Mutations in a minibinder against an Alphaproteobacteria copper chaperone

The target is a copper chaperone from Alphaproteobacteria, or possibly one domain of it: MLTLKVSGMSCGHCAQTVTKAVEALPSVERALVDLKEGQVTVEGDADESTVRQAIEDAGYEVQGRA

The starting design is a minibinder of 79 residues: SSEEDERLIRILTRLKKIVARKIQPVKEERRARKARGEATRESERRAKRRQRELMMIYDPLWDLSERVRERLRRRAAQQ

Computed backbone of the complex, before any changes:
């Protein structure tokens, strides 16, 4: 289980966009966004660099591990 | 029923993963071509079209899965 700090998520639409993008990775089982903390928790076997790329491709900045 | 919804979620999850396994190589090859300096207007257009086509399959599966999960959560909250 991987938790990343992500900036730029300001609303529910942002959370849905990130969740959908991360869950499109075949190694990801589920992605859960905490808008309050600016965090994305990822369930599955995806590595950090692959998840980071997906979030950044969706237009959000990954700050690091939470 | 709750059992039917859980089965449906498992089926939709499997279908989403099948499509995701097709999307990822398209993204990786695009990135590799750009890194090698071999990306052309045609290769980018073809890859973007393929990604869009696959996302047109993925998006409804994702949306339906979320609606089923929400129904399951609502049913659990009423108990």
């Amino acid at each position: 289980m991987l938790t990343l700090k992500v900036s730029g998520m300001s609303c529910g639409h942002c959370a849905q966009t990130v969740t959908k993008a991360v869950e499109a990775l075949p190694s990801v089982e589920r992605a859960l966004v905490d808008l309050k903390e600016g965090q994305v928790t990822v369930e599955g076997d995806a590595d950090e660099s692959t998840v980071r790329q997906a979030i950044e491709d969706a237009g959000y900045e990954v700050q690091g591990r939470a | 029923s709750s059992e039917e919804d859980e089965r449906l979620i498992r089926i939709l999850t499997r279908l989403k993963k099948i499509v995701a396994r097709k999307i990822q190589p398209v993204k990786e090859e695009r990135r590799a071509r750009k890194a090698r300096g071999e990306a052309t207007r045609e290769s980018e257009r073809r890859a973007k079209r393929r990604q869009r086509e696959l996302m047109m399959i993925y998006d409804p599966l994702w949306d339906l899965s979320e609606r089923v999960r929400e129904r399951l959560r609502r049913r659990a909250a009423q108990q």

Nothing here is measured; all structures and all effects on binding are computed predictions.

Trial 1 makes S65R in the binder's second helix, and the predicted binding outlook is neutral. S65 has no steady contact with the target, and the longer arginine only grazes target E23 and E29. Binder K16 and Y58 gain hydrogen bonds to the backbone of target E23 and K20, respectively, without an overall benefit. The starting design remains the baseline, the best design so far and the one on which the next trial builds.

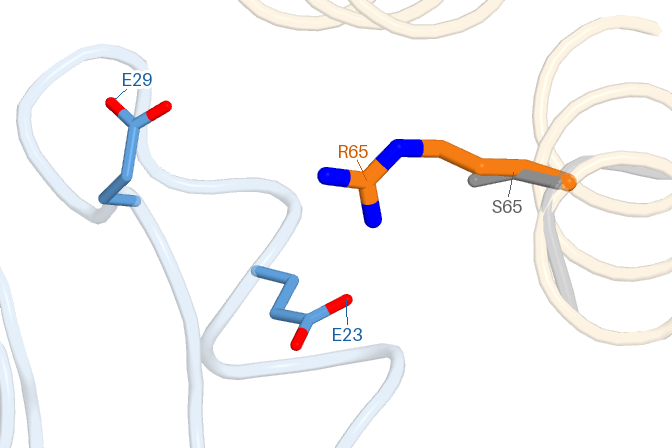
Binder S65R is shown with target E23 and E29, with the old side chain gray, the new one orange and target residues blue. These views use one predicted model apiece and draw its polar contacts as dashes; only those that persist from model to model count as bonds in the text.

In trial 2, E66Q and R73L in the second helix are together predicted to leave binding as it is. Binder E66 forms a salt bridge with target R30 but lies near the like charge of target E23, while binder R73 puts a positive charge near that same R30. Neither replacement keeps a steady contact. The lost attraction may offset the relieved repulsions, and the pair is not kept.

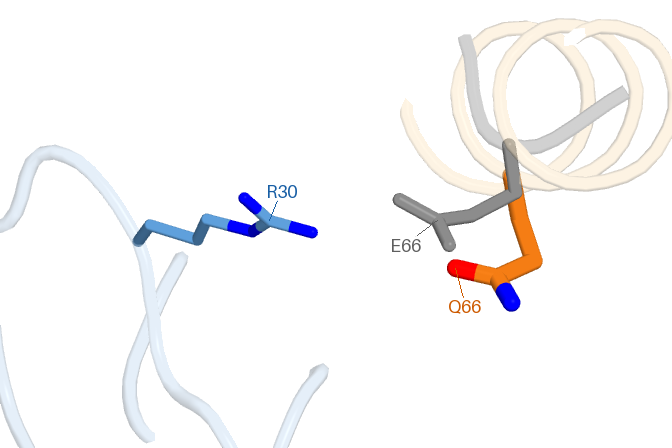
Binder E66Q is shown with target R30.

If Y58M is made, as in trial 3, the binder is expected to bind worse. Y58, in the second helix, rests against target A24 and hydrogen bonds to the backbone of target E23 and A24. The methionine variant cannot be placed reliably on the target, so its contacts are unknown. A flexible chain may cover this helical patch less well than a rigid ring. The baseline keeps Y58.

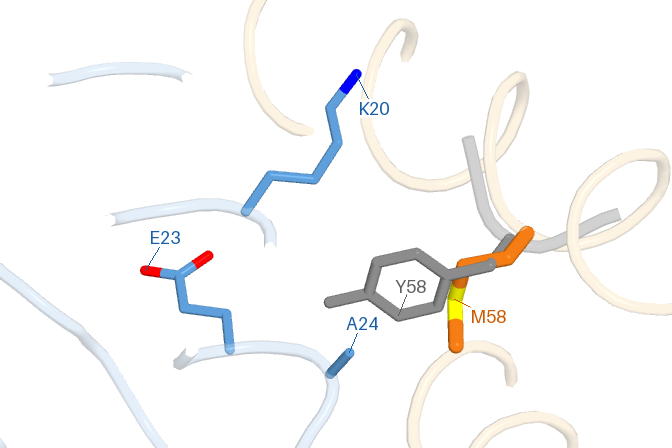
Binder Y58M is overlaid on the baseline pose with target K20, E23 and A24.

Trial 4 combines K17I and A20I in the first helix, and the computed outlook is negative. Binder K17 forms a salt bridge with E29 on a target strand, and binder A20 sits against target A24 and P26. The variant has no dependable binding pose. Isoleucine cannot replace the charge of K17 and may be too bulky in place of A20, but the trial does not separate these effects. Both mutations are dropped.

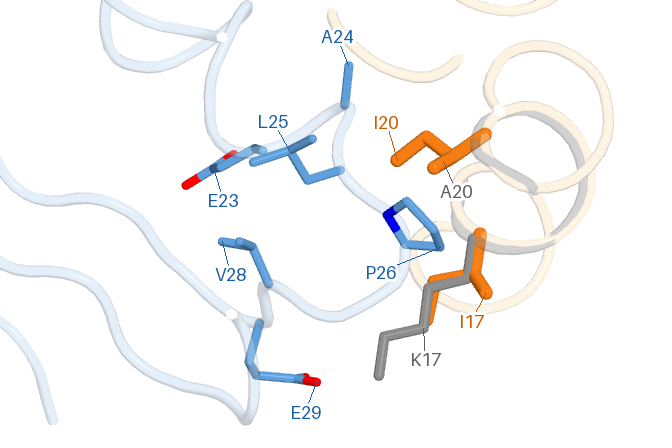
Binder K17I and A20I are overlaid on the baseline pose with target E23, A24, L25, P26, V28 and E29.

In trial 5, D63S in the second helix leaves predicted binding about the same. Binder D63 forms a salt bridge with target K20, whereas serine makes no lasting contact. The bridge appears dispensable, perhaps because binder D59 also pairs with that lysine. The baseline is unchanged.

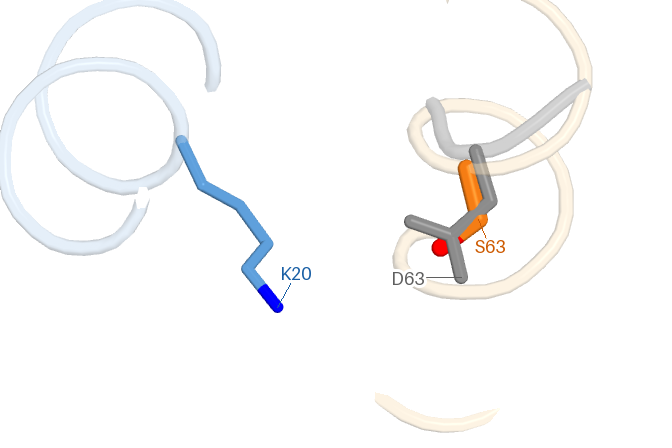
Binder D63S is shown with target K20.

With A20I and Y58E made together in trial 6, the binder is expected to bind worse. Both original residues touch target A24, one from each binder helix, and the variant has no reliable placement. Glutamate removes the ring and could bring a negative charge near target E23, while isoleucine could crowd target A24 and P26. Neither can be blamed alone, and neither is kept.

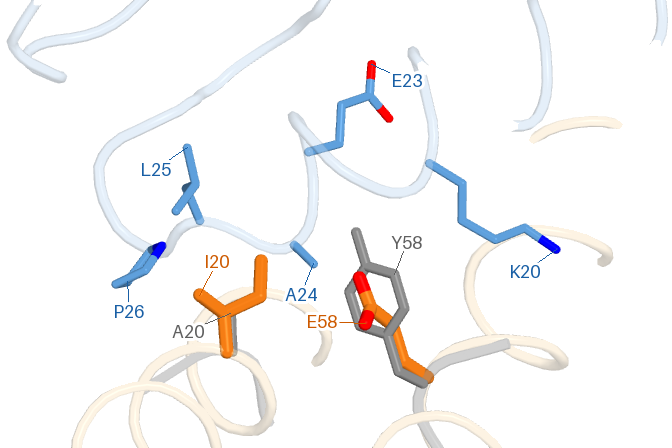
Binder A20I and Y58E are overlaid on the baseline pose with target K20, E23, A24, L25 and P26.

Trial 7 pairs T13S in the first helix with S43T in the second, and the predicted outlook is neutral. Binder T13 only brushes target E29, and serine gives up that touch. Binder position 43 has no steady contact with either side chain. These conservative changes seem too peripheral to matter, and the baseline stands.

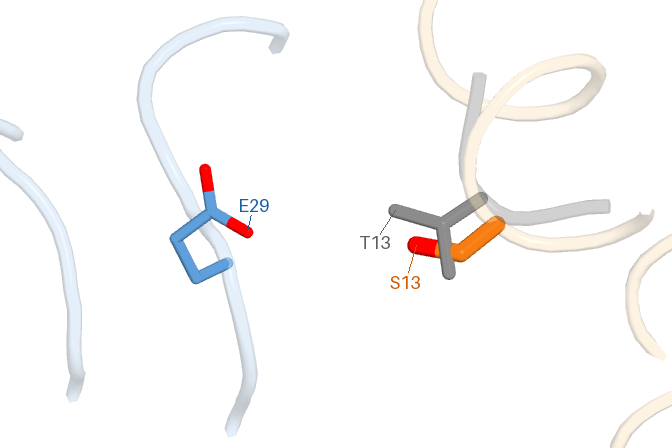
Binder T13S is shown with target E29.

In trial 8, W62S in the second helix is predicted to weaken binding. Binder W62 lies across Q16, T19 and K20 on a target helix and donates a hydrogen bond to target E23. The serine variant yields no trustworthy pose, plausibly because so small a side chain cannot replace the broad face of the indole ring. W62 is retained.

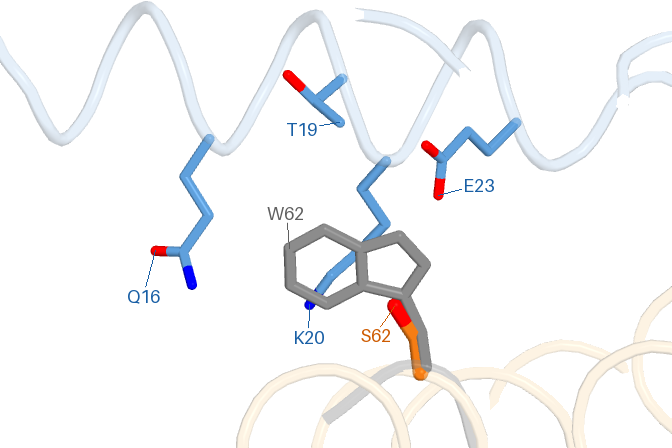
Binder W62S is overlaid on the baseline pose with target Q16, T19, K20 and E23.

If W62N is made instead, in trial 9, the binder is again expected to bind worse. Asparagine has an NH donor that could in principle serve target E23, but it lacks the reach and surface of tryptophan. Its placement is uncertain, and the result suggests that a donor alone is not enough. The mutation is discarded.

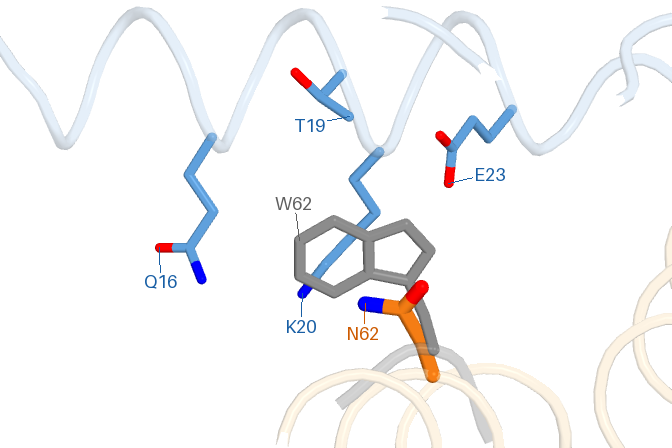
Binder W62N is overlaid on the baseline pose with target Q16, T19, K20 and E23.

Trial 10 makes W62A, and the modelled outlook is negative. Again no reliable pose emerges. Alanine favors helices, unlike serine and asparagine, so the common cause is more likely the loss of tryptophan's contacts with the target helix than a destabilized binder helix. The starting design is still the baseline.

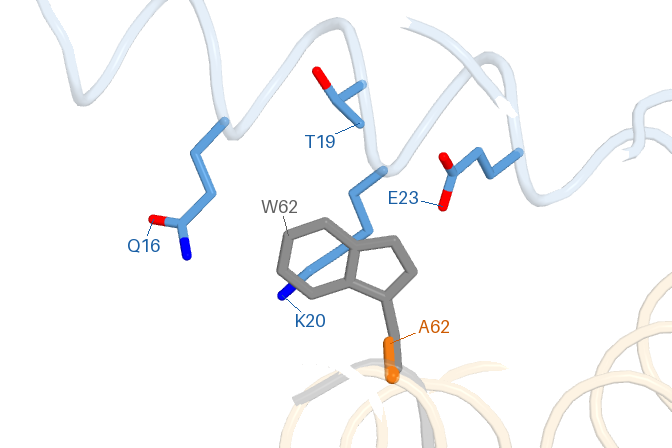
Binder W62A is overlaid on the baseline pose with target Q16, T19, K20 and E23.

In trial 11, Y58F in the binder is predicted to strengthen binding. Removing the hydroxyl ends the hydrogen bonds to the backbone of target E23 and A24, and the ring now lies against both residues. Binder W62 also gains packing against target E23, while binder R31 loses its salt bridge to target D57. The hydroxyl may cost more to remove from water than its hydrogen bonds repay, or it may keep the rings from settling closely. Y58F enters the baseline.

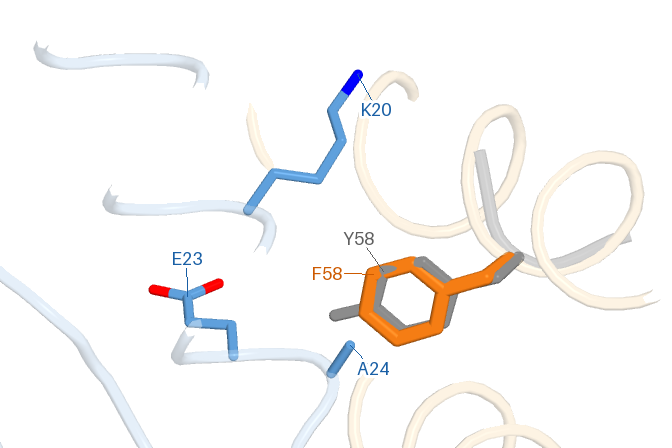
Binder Y58F is shown with target K20, E23 and A24.

When R69Y is added in trial 12, the binder is expected to bind better. R69, in the second helix, presses against target R30 even though both are positive. Tyrosine preserves the packing without the repulsion, which probably explains the gain; an aromatic ring is also generally a good partner for arginine. The baseline now carries Y58F and R69Y.

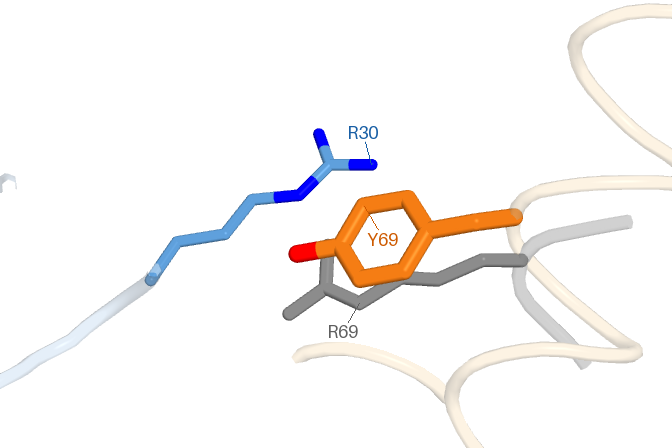
Binder R69Y is shown with target R30.

Trial 13 makes the reversion F58Y, and the predicted outlook is negative. In the current baseline, binder F58 contacts target K20, E23 and A24. Tyrosine recovers its hydrogen bonds to the target backbone but loses the packing against E23. This agrees with trial 11 and suggests that close nonpolar contact is worth more here than those hydrogen bonds. F58 stays.

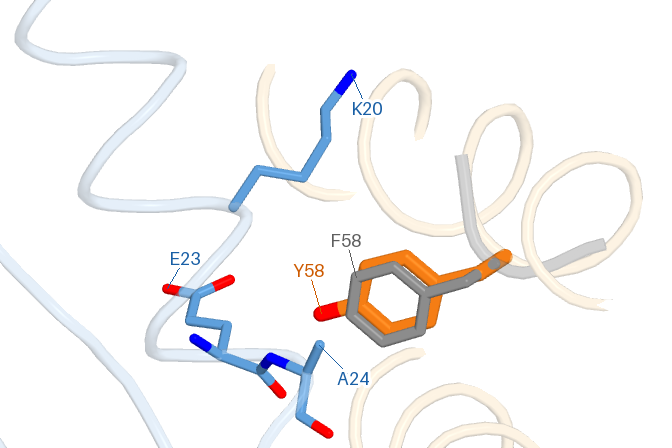
Binder F58Y is shown with target K20, E23 and A24.

In trial 14, Y69Q in the binder weakens predicted binding. Glutamine trades the ring's packing against target R30 for a hydrogen bond to it, and binder F58 loses its contact with target K20. Since glutamine is also uncharged, tyrosine appears to contribute through its flat surface as well as by avoiding repulsion. The baseline keeps Y69.

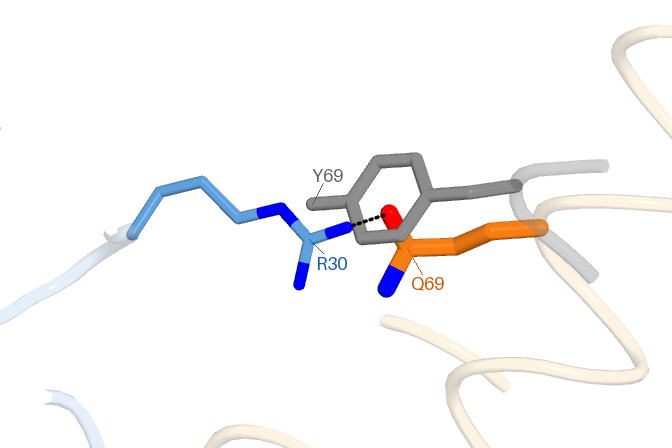
Binder Y69Q is shown with target R30.

If D63Q is made, as in trial 15, the binder is expected to bind better. In this baseline, binder D63 makes only marginal contact with target K20, and glutamine does the same, so the contacts do not explain the gain. Glutamine suits a helix better than aspartate or serine, which could fit the neutral result of D63S, although that trial used an earlier baseline. D63Q is carried forward.

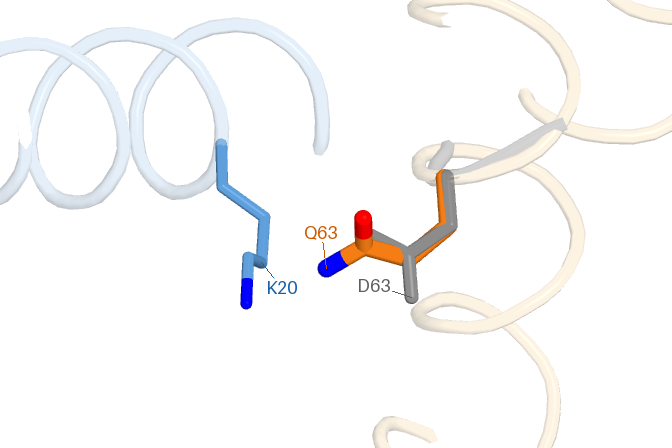
Binder D63Q is shown with target K20.

Trial 16 makes W62E, and the computed outlook is strongly negative. Binder W62 here covers target Q16, K20 and E23 and hydrogen bonds to the last of these. The glutamate variant cannot be positioned with confidence. It loses the ring, as the other replacements do, and may also be repelled by target E23. The baseline is unchanged.

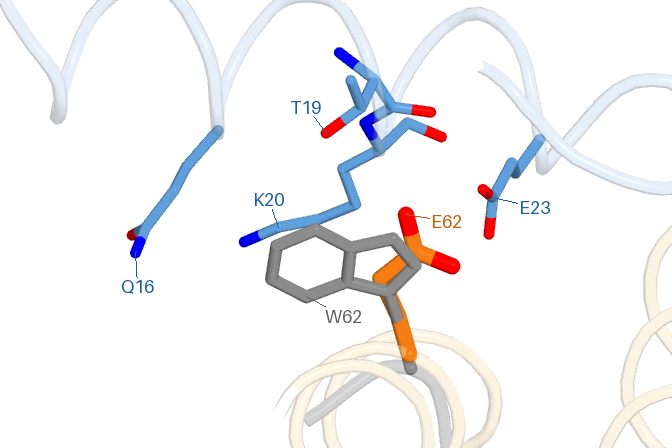
Binder W62E is overlaid on the baseline pose with target Q16, T19, K20 and E23.

In trial 17, Q24Y and S65R in the binder are together predicted to strengthen binding. In the first helix, Q24 touches only target P26, whereas tyrosine spreads over target L25 and P26 in a loop and T50 in a helix. Binder position 65 goes from no steady contact to a salt bridge with target E23 and a hydrogen bond to the backbone of target E29, though the arginine lies near the like charge of target R30.

Elsewhere, binder K16 gains packing against target E23 and hydrogen bonds to the backbone of target E23 and V28, and binder E66 is no longer close to target E23. S65R alone is neutral in trial 1, but on a different baseline, so the gain cannot be assigned to either mutation. Both are kept.

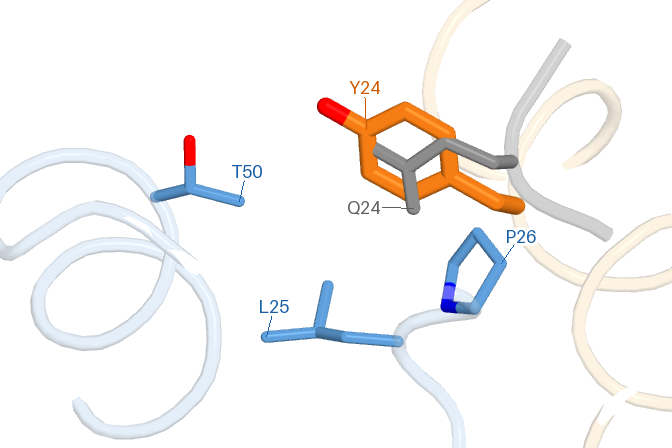
Binder Q24Y is shown with target L25, P26 and T50.

The best design carries Q24Y, Y58F, D63Q, S65R and R69Y. It is predicted to bind far better than the starting design, and its interface is modelled with confidence. Its sequence is: SSEEDERLIRILTRLKKIVARKIYPVKEERRARKARGEATRESERRAKRRQRELMMIFDPLWQLRERVYERLRRRAAQQ

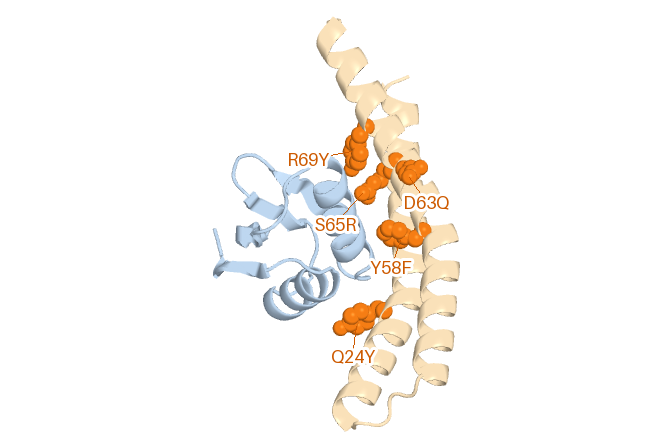
The whole final complex is shown with the target pale blue, the binder pale orange and the side chains that differ from the start as orange spheres.

Against this target, the predictions favor a row of aromatic side chains along the binder's second helix. Position 62 needs tryptophan, among the residues tried, to cover target Q16, T19, K20 and E23 and hydrogen bond to E23. Binder position 58 does best with phenylalanine against target E23 and A24, and position 69 with tyrosine against target R30. At both 58 and 69, ring packing fares better than an alternative that adds hydrogen bonding. Tyrosine at binder position 24, over the target loop, and arginine at 65, beside target E23, are favored as a pair. Glutamine is favored at binder position 63 despite making little contact.

Around these residues, the final model pairs binder K16 with target E23, binder K17 with target E29 and binder D59 with target K20, and it restores the bridge from binder R31 to target D57. None of these salt bridges is tested alone. The predictions argue against small or acidic replacements for binder W62, methionine or tyrosine in place of F58, and arginine or glutamine in place of Y69. They also disfavor enlarging binder A20 to isoleucine, at least in combination with K17I or Y58E.